The target is a YdhG-like domain-containing protein from Bacteroidota.

Target sequence: MSSKNVTDFIANLDHPFKKEFLELRKVILENIPNGNEHIKWNAPSYQINDTDFLTFKLMPPKNIQLVFHRGAKVKEMPKDKLIEDAFGLLKWAANDRAVATFNSMEEVENLKFQLIETINKWVKAL

Starting minibinder sequence: SFEENVREGLRRVKEKIKALGRRPTYEELDKMIKEALKEMGLPEDGYEYQSLEIKALFYLAENR

In silico complex, binder last:
Amino acid sequence: MSSKNVTDFIANLDHPFKKEFLELRKVILENIPNGNEHIKWNAPSYQINDTDFLTFKLMPPKNIQLVFHRGAKVKEMPKDKLIEDAFGLLKWAANDRAVATFNSMEEVENLKFQLIETINKWVKAL
Amino acid sequence: SFEENVREGLRRVKEKIKALGRRPTYEELDKMIKEALKEMGLPEDGYEYQSLEIKALFYLAENR
């Protein structure tokens, strides 16, 4: 479910990669059936059980990035990466913090399946 | 600018990490980032937060 703030945010979004953002948003919403959408850090963010795990990174406006995370309240770093990244989609900043980057609509289309699988794996590992 | 804000914010966060003398927890890092943004007169929940968190985590991975 999306809050009114997300609807207003999208209506007012002036981003060179807005079409890519909208397609990625569609993929995310279709693949988190019990999740919520809200605004965090001036971007749409997605929650499972009140824990944010996936957040758009819209700045700088040269591409669209998605940040996979577990929110700020997790006390212990996992000993290994949270999921196996067989596709190489993610750039890892920590074992439970990683970034996917989409530089064009072609990349969104070509990586859509990999993104869906990554979301599914991340959600299972929360 | 966004880039200047991220550069200065990261400098401040690195100083706070060094002053701590150990690897911060995520809760501690969150507070450091928010403090840096507040010192700069920037929103604690704005665009800069994510860039600061990610860059600080890369810094910690490189400079343990």
């Amino acid at each position: 479910m999306s809050s009114k703030n997300v609807t207003d945010f999208i209506a007012n979004l002036d981003h060179p990669f807005k079409k890519e953002f909208l397609e990625l948003r569609k993929v995310i919403l279709e693949n988190i059936p019990n999740g919520n959408e809200h605004i965090k850090w001036n971007a749409p963010s997605y929650q499972i059980n009140d824990t944010d795990f996936l957040t758009f990174k819209l700045m700088p406006p040269k591409n669209i990035q998605l940040v996979f995370h577990r929110g700020a309240k997790v006390k212990e770093m996992p000993k290994d990466k949270l999921i196996e990244d067989a596709f190489g989609l993610l750039k890892w900043a920590a074992n439970d913090r990683a970034v996917a980057t989409f530089n064009s609509m072609e990349e969104v289309e070509n990586l859509k399946f990999q993104l869906i699988e990554t979301i599914n794996k991340w959600v299972k590992a929360l | 600018s966004f880039e200047e804000n991220v550069r200065e914010g990261l400098r401040r966060v690195k100083e706070k990490i060094k002053a701590l003398g150990r690897r911060p927890t995520y809760e501690e890092l969150d507070k450091m980032i928010k403090e840096a943004l507040k010192e700069m007169g920037l929103p604690e929940d704005g665009y800069e937060y994510q860039s600061l968190e990610i860059k600080a985590l890369f810094y910690l991975a490189e400079n343990r």

All structures and changes in binding described here are computed predictions, and none has been checked by experiment.

The first mutant combines F2W, L57V and F58V. In the starting binder, F2 rests on target M59 and P60, L57 on target A93 and R97, and F58 on target K91, W92 and A93. With these substitutions, the binder is predicted to hold the target more loosely. W2 keeps the same partners and binder E27 gains a backbone hydrogen bond to target A72, but V57 trades R97 for A94 and V58 reaches only A93. The valines may be too short to cover this target strand.

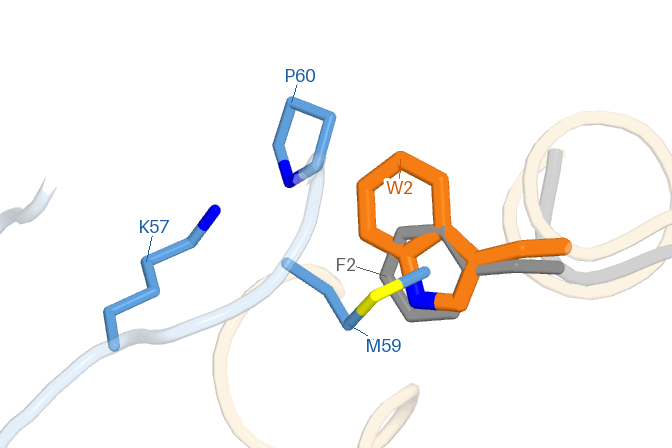
F2W near target K57, M59 and P60, with the old side chain gray, the new one orange and target residues blue. These views use one predicted model apiece and draw its polar contacts as dashes; the discussion ignores those that don't recur across predictions.

E53K alters a helix 3 glutamate that forms a salt bridge with target R97. Against the parent sequence, meaning the best design so far, it loses on predicted affinity. K53 places a positive charge beside R97, and binder Y26 loses its contact with that arginine. Repulsion is the likely cause.

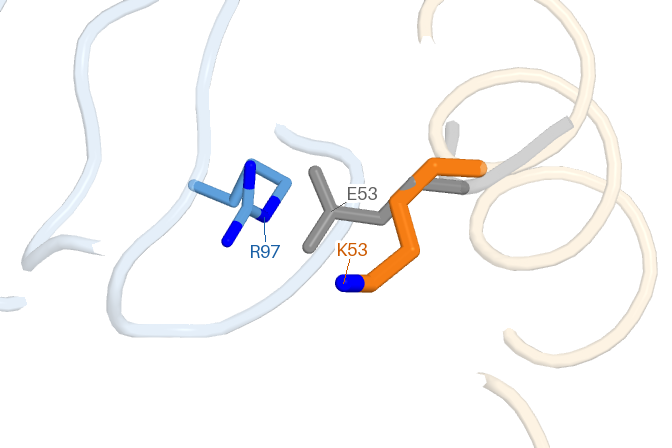
E53K beside target R97.

F2R, Y47A and Q50H come next. Besides F2, they replace Y47, which lies against target N42 and M59, and Q50, which contacts target W41 and K57 and hydrogen bonds to the backbone of target F56. Their net effect is to reduce predicted binding. The binder cannot be placed reliably, so lost aromatic packing is only a plausible explanation.

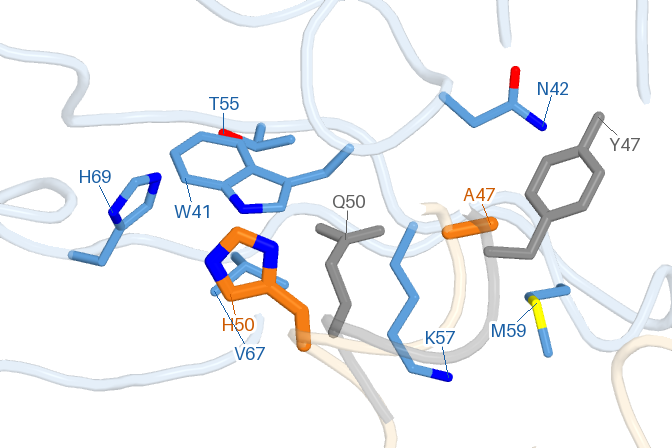
Q50H and Y47A with target W41, N42, K57 and M59.

E27N, D45M and L57D change two residues that graze the target, E27 at A72 and K73 and D45 at W41 and N42, along with the leucine on target A93 and R97. When they are modelled, the complex is destabilized. The binder sits differently, with D57 hydrogen bonding to target W41 and touching A72, while N27 and M45 make little contact. A carboxylate probably suits the leucine's site poorly.

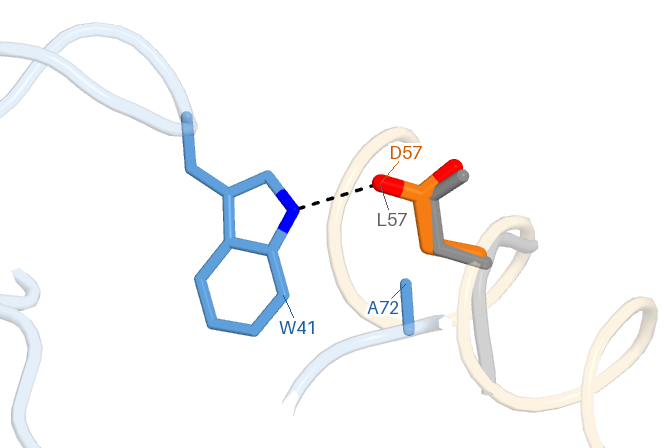
L57D with target W41 and A72, the old binder superimposed on the new pose.

F2L, D30A and F58I replace both interface phenylalanines and a helix 2 aspartate with no lasting target contact. The mutant is flagged for a predicted loss of affinity. No dependable binding arrangement emerges, though aliphatic side chains may substitute poorly for the broad rings.

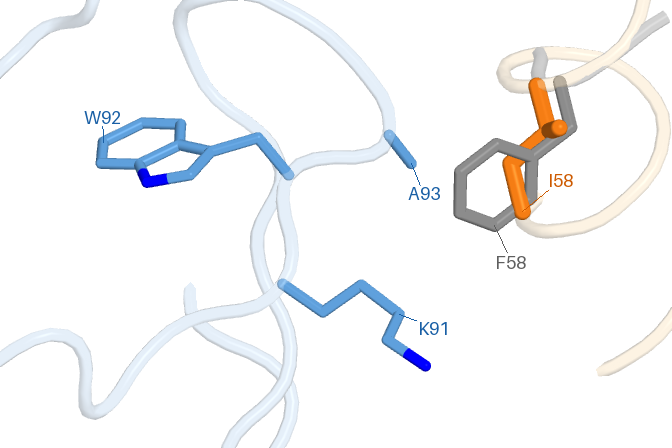
F58I beside target K91, W92 and A93.

F2Y, N5Y and E53D alter the ring on target M59 and P60, a helix 1 residue without a steady partner, and the acid paired with target R97. Owing to these substitutions, the modelled complex strengthens, and the mutant becomes the parent sequence. Y2 and D53 preserve the earlier interactions, while Y5 remains unengaged. Elsewhere, binder Y47 gains a hydrogen bond to the backbone of target N42, and binder I54 replaces Y26 in packing against R97. The shorter acid may let helix 3 settle differently, but no substitution can be credited alone.

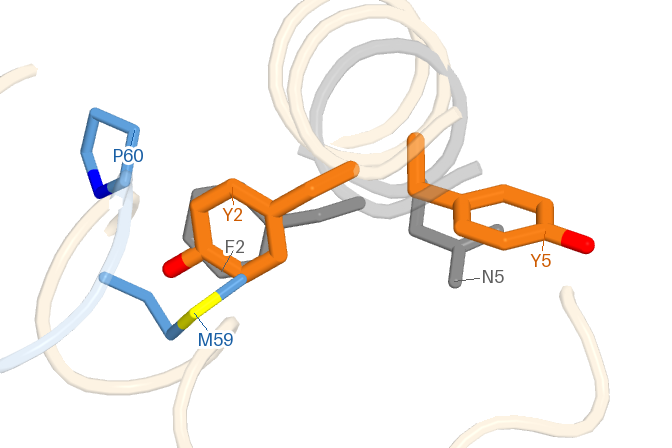
F2Y and N5Y with target M59 and P60.

Y2W, D45I and F58Y affect the rings on target M59 and P60 and on target K91 to A93, plus a loop residue whose backbone bonds to that of target W41. Once they are introduced, the binder is expected to bind far more loosely. Its placement is uncertain, so contacts cannot tell whether the larger rings or the altered loop are responsible.

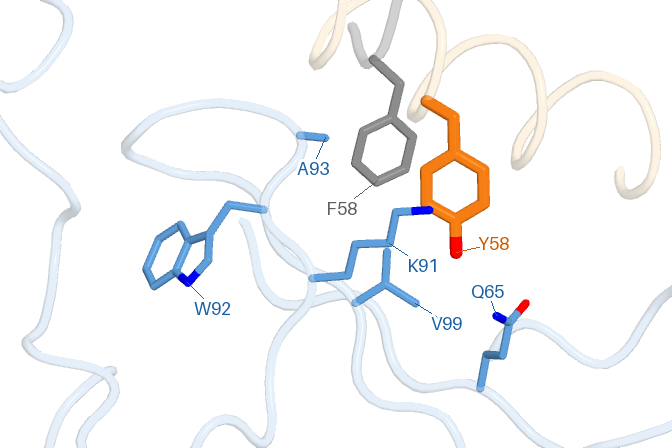
F58Y among target Q65, K91, W92, A93 and V99.

Y47K, S51T and F58M all fall in helix 3, where Y47 engages target N42 and M59, S51 hydrogen bonds to target K57, and F58 covers target K91 to A93. The mutant trails the parent sequence in computed affinity. T51 keeps its hydrogen bond and binder Y26 regains target R97, but K47 retains only M59 and M58 has no stable partner. The losses at 47 and 58 probably dominate.

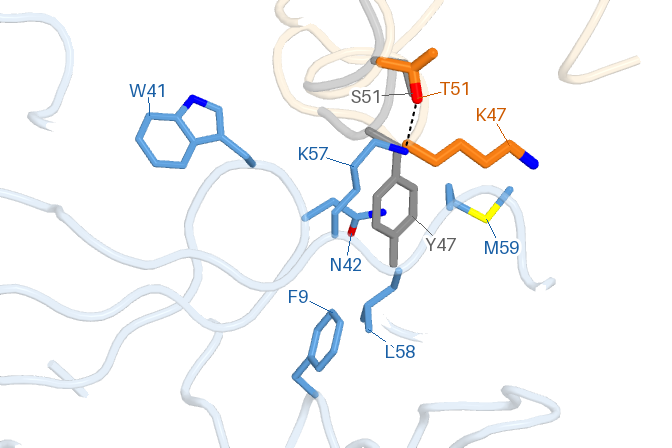
Y47K and S51T with target W41, N42, K57 and M59.

E27D, Q50K and L57E replace a now unengaged glutamate, the glutamine against target W41, F56 and K57, and the leucine on target A93 and R97. What they do is sharply reduce predicted binding. No reliable pose is found. A lysine near target K57 and a charge at a packing site could both be costly.

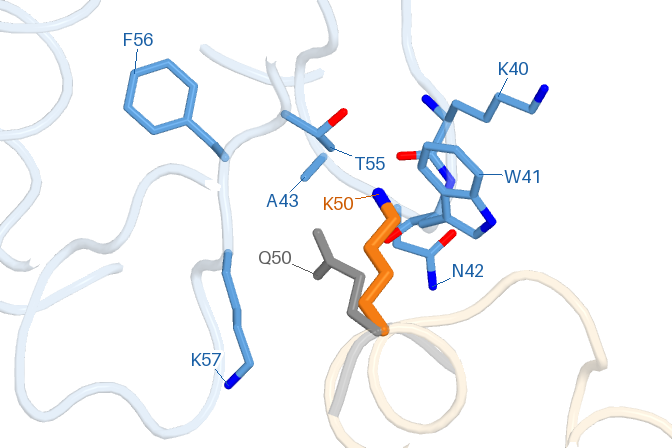
Q50K, superimposed on the earlier design's pose, with target W41, T55, F56 and K57.

Y2L, Y26R and Y47F exchange three tyrosines. Y26 in helix 2 touches target M77 and hydrogen bonds to target D96, while Y2 and Y47 both meet target M59. In the model, the complex is greatly destabilized. R26 brings like charge close to target R97, L2 loses target P60, and binder F58 loses target W92. Because F47 keeps its partners, repulsion and lost packing elsewhere are the likelier causes.

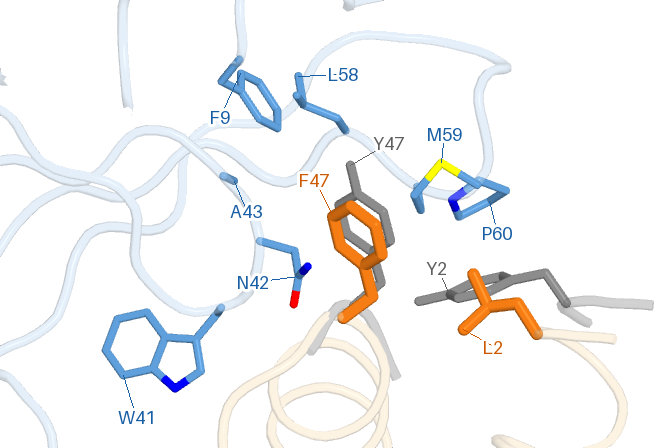
Y47F and Y2L with target W41, N42, M59 and P60.

Y47A, Q50M and F58D replace the tyrosine at target N42, the glutamine bonded to target F56, and the ring over target K91 to A93. The prediction signals a loss of affinity. A47 and D58 scarcely reach the target. M50 lies against target W41, T55, V67 and H69, and binder I54 gains target A93, but this packing apparently cannot offset the missing rings and hydrogen bonds.

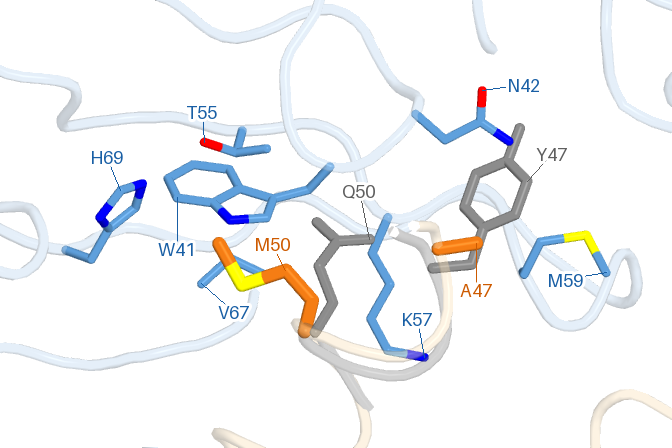
Q50M and Y47A with target W41, N42, T55, M59, V67 and H69.

Y26L, Y47Q and D53Q change the partners of target D96, N42 and R97, respectively. As a result, the computed complex weakens greatly. The new contacts cannot be assigned, but leucine lacks the hydroxyl to bond with D96, and neutral glutamine cannot form a salt bridge, both of which may matter.

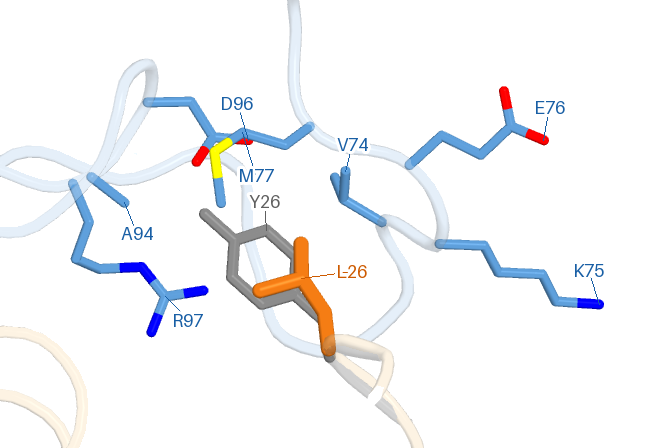
Y26L, superimposed on the earlier design's pose, with target M77, D96 and R97.

Y26H, Y49F and L57F alter residues that lie, in turn, on target M77 and D96, on W41, and on A93 and R97. With these in place, the binder is predicted to bind much more loosely. H26 keeps M77 but loses D96, whereas F49 retains W41 and F57 adds target A94. The lost hydrogen bond to D96 is the most visible explanation, although the other substitutions may contribute.

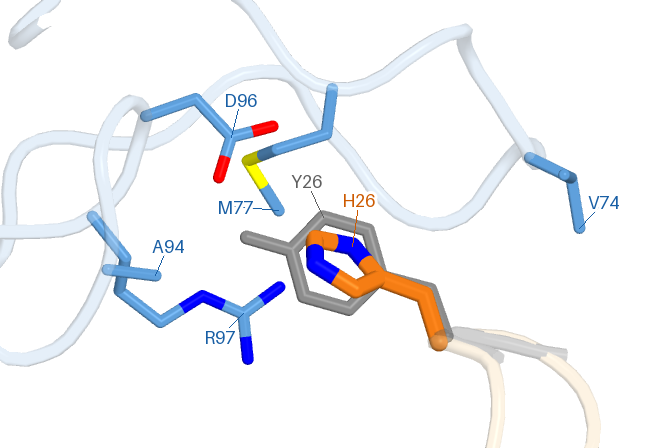
Y26H with target V74, M77, A94, D96 and R97.

K34R, Y47N and Y59W change two residues without persistent target contacts and the tyrosine on target N42 and M59. Against the parent sequence, the mutant wins on predicted affinity, and all three substitutions are carried forward. N47 hydrogen bonds to target N42 and to the backbones of W41 and N42 while still touching M59, and binder Y26 regains target R97. R34 and W59 remain unengaged. A short amide seems well matched to this target loop, though its effect is not isolated.

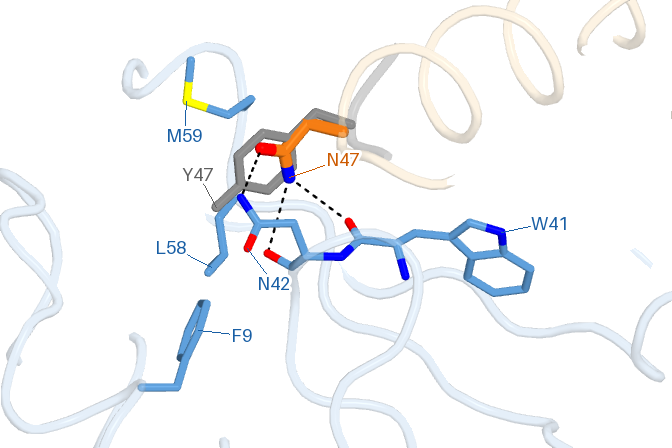
Y47N with target F9, W41, N42, L58 and M59.

S51W replaces a serine that now only brushes target K57 and M59. Its effect is to reduce predicted binding severely. The binder has no well-defined position, plausibly because the indole cannot fit between helix 3 and the target.

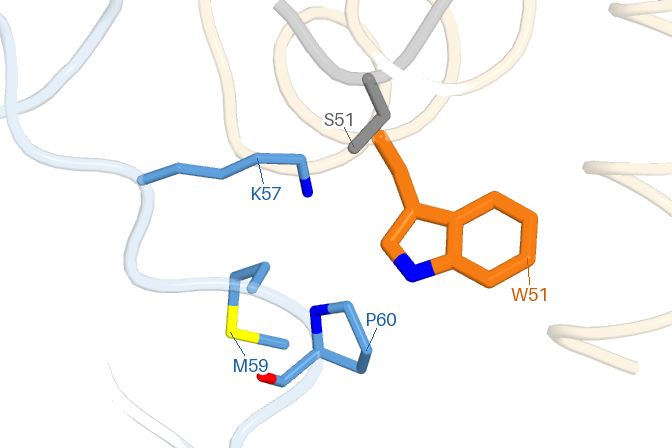
S51W near target K57, M59 and P60.

K55E reverses the charge of a helix 3 residue with no sustained target contact. When it is modelled, the complex is stabilized, and the substitution is kept. E55 also lacks a steady partner. Binder N47 gains a backbone-to-backbone bond with target W41 but loses packing on N42, and binder I54 exchanges target V67 for K57. These shifts do not clearly explain the gain, which may reflect longer-range attraction to a target face bearing K57, K62, K91 and R97.

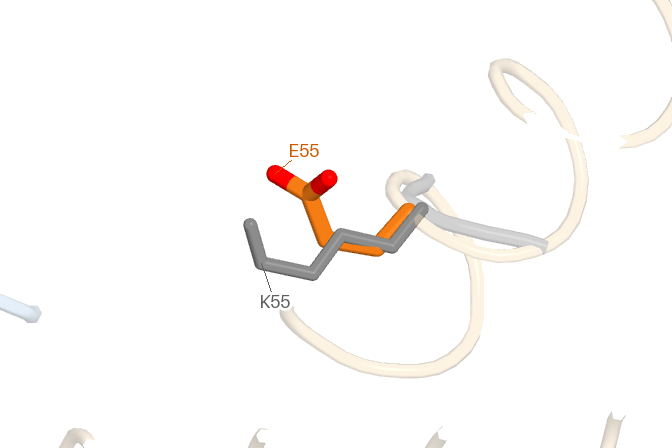
K55E, with no target residue near enough to be drawn.

The best design carries F2Y, N5Y, K34R, Y47N, E53D, K55E and Y59W. It is predicted to bind far better than the start, and its interface is modelled with confidence.

Final sequence: SYEEYVREGLRRVKEKIKALGRRPTYEELDKMIREALKEMGLPEDGNEYQSLDIEALFWLAENR

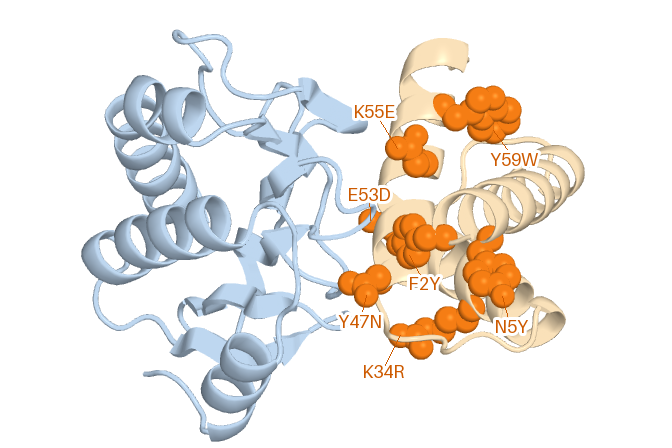
The final complex, with the target pale blue, the binder pale orange and the substituted side chains as orange spheres.

The predictions favor an interface carried by binder helix 3, with hydrophobic I54, L57 and F58 over the target strands and an acid at 53 facing target R97. Binder N47 and Q50 offer amides to the target backbone, while Y49 and the backbone of D45 engage target W41. On the flanks, the favored design has tyrosine at 26 for target M77 and D96, tyrosine at 2 for target M59 and P60, and E3 paired with target K62. Single substitutions support glutamate over lysine at 55 and argue against positive charge at 53 or great bulk at 51. Less directly, the combined mutants advise against replacing Y26 or Q50, and against shortening or charging L57 and F58.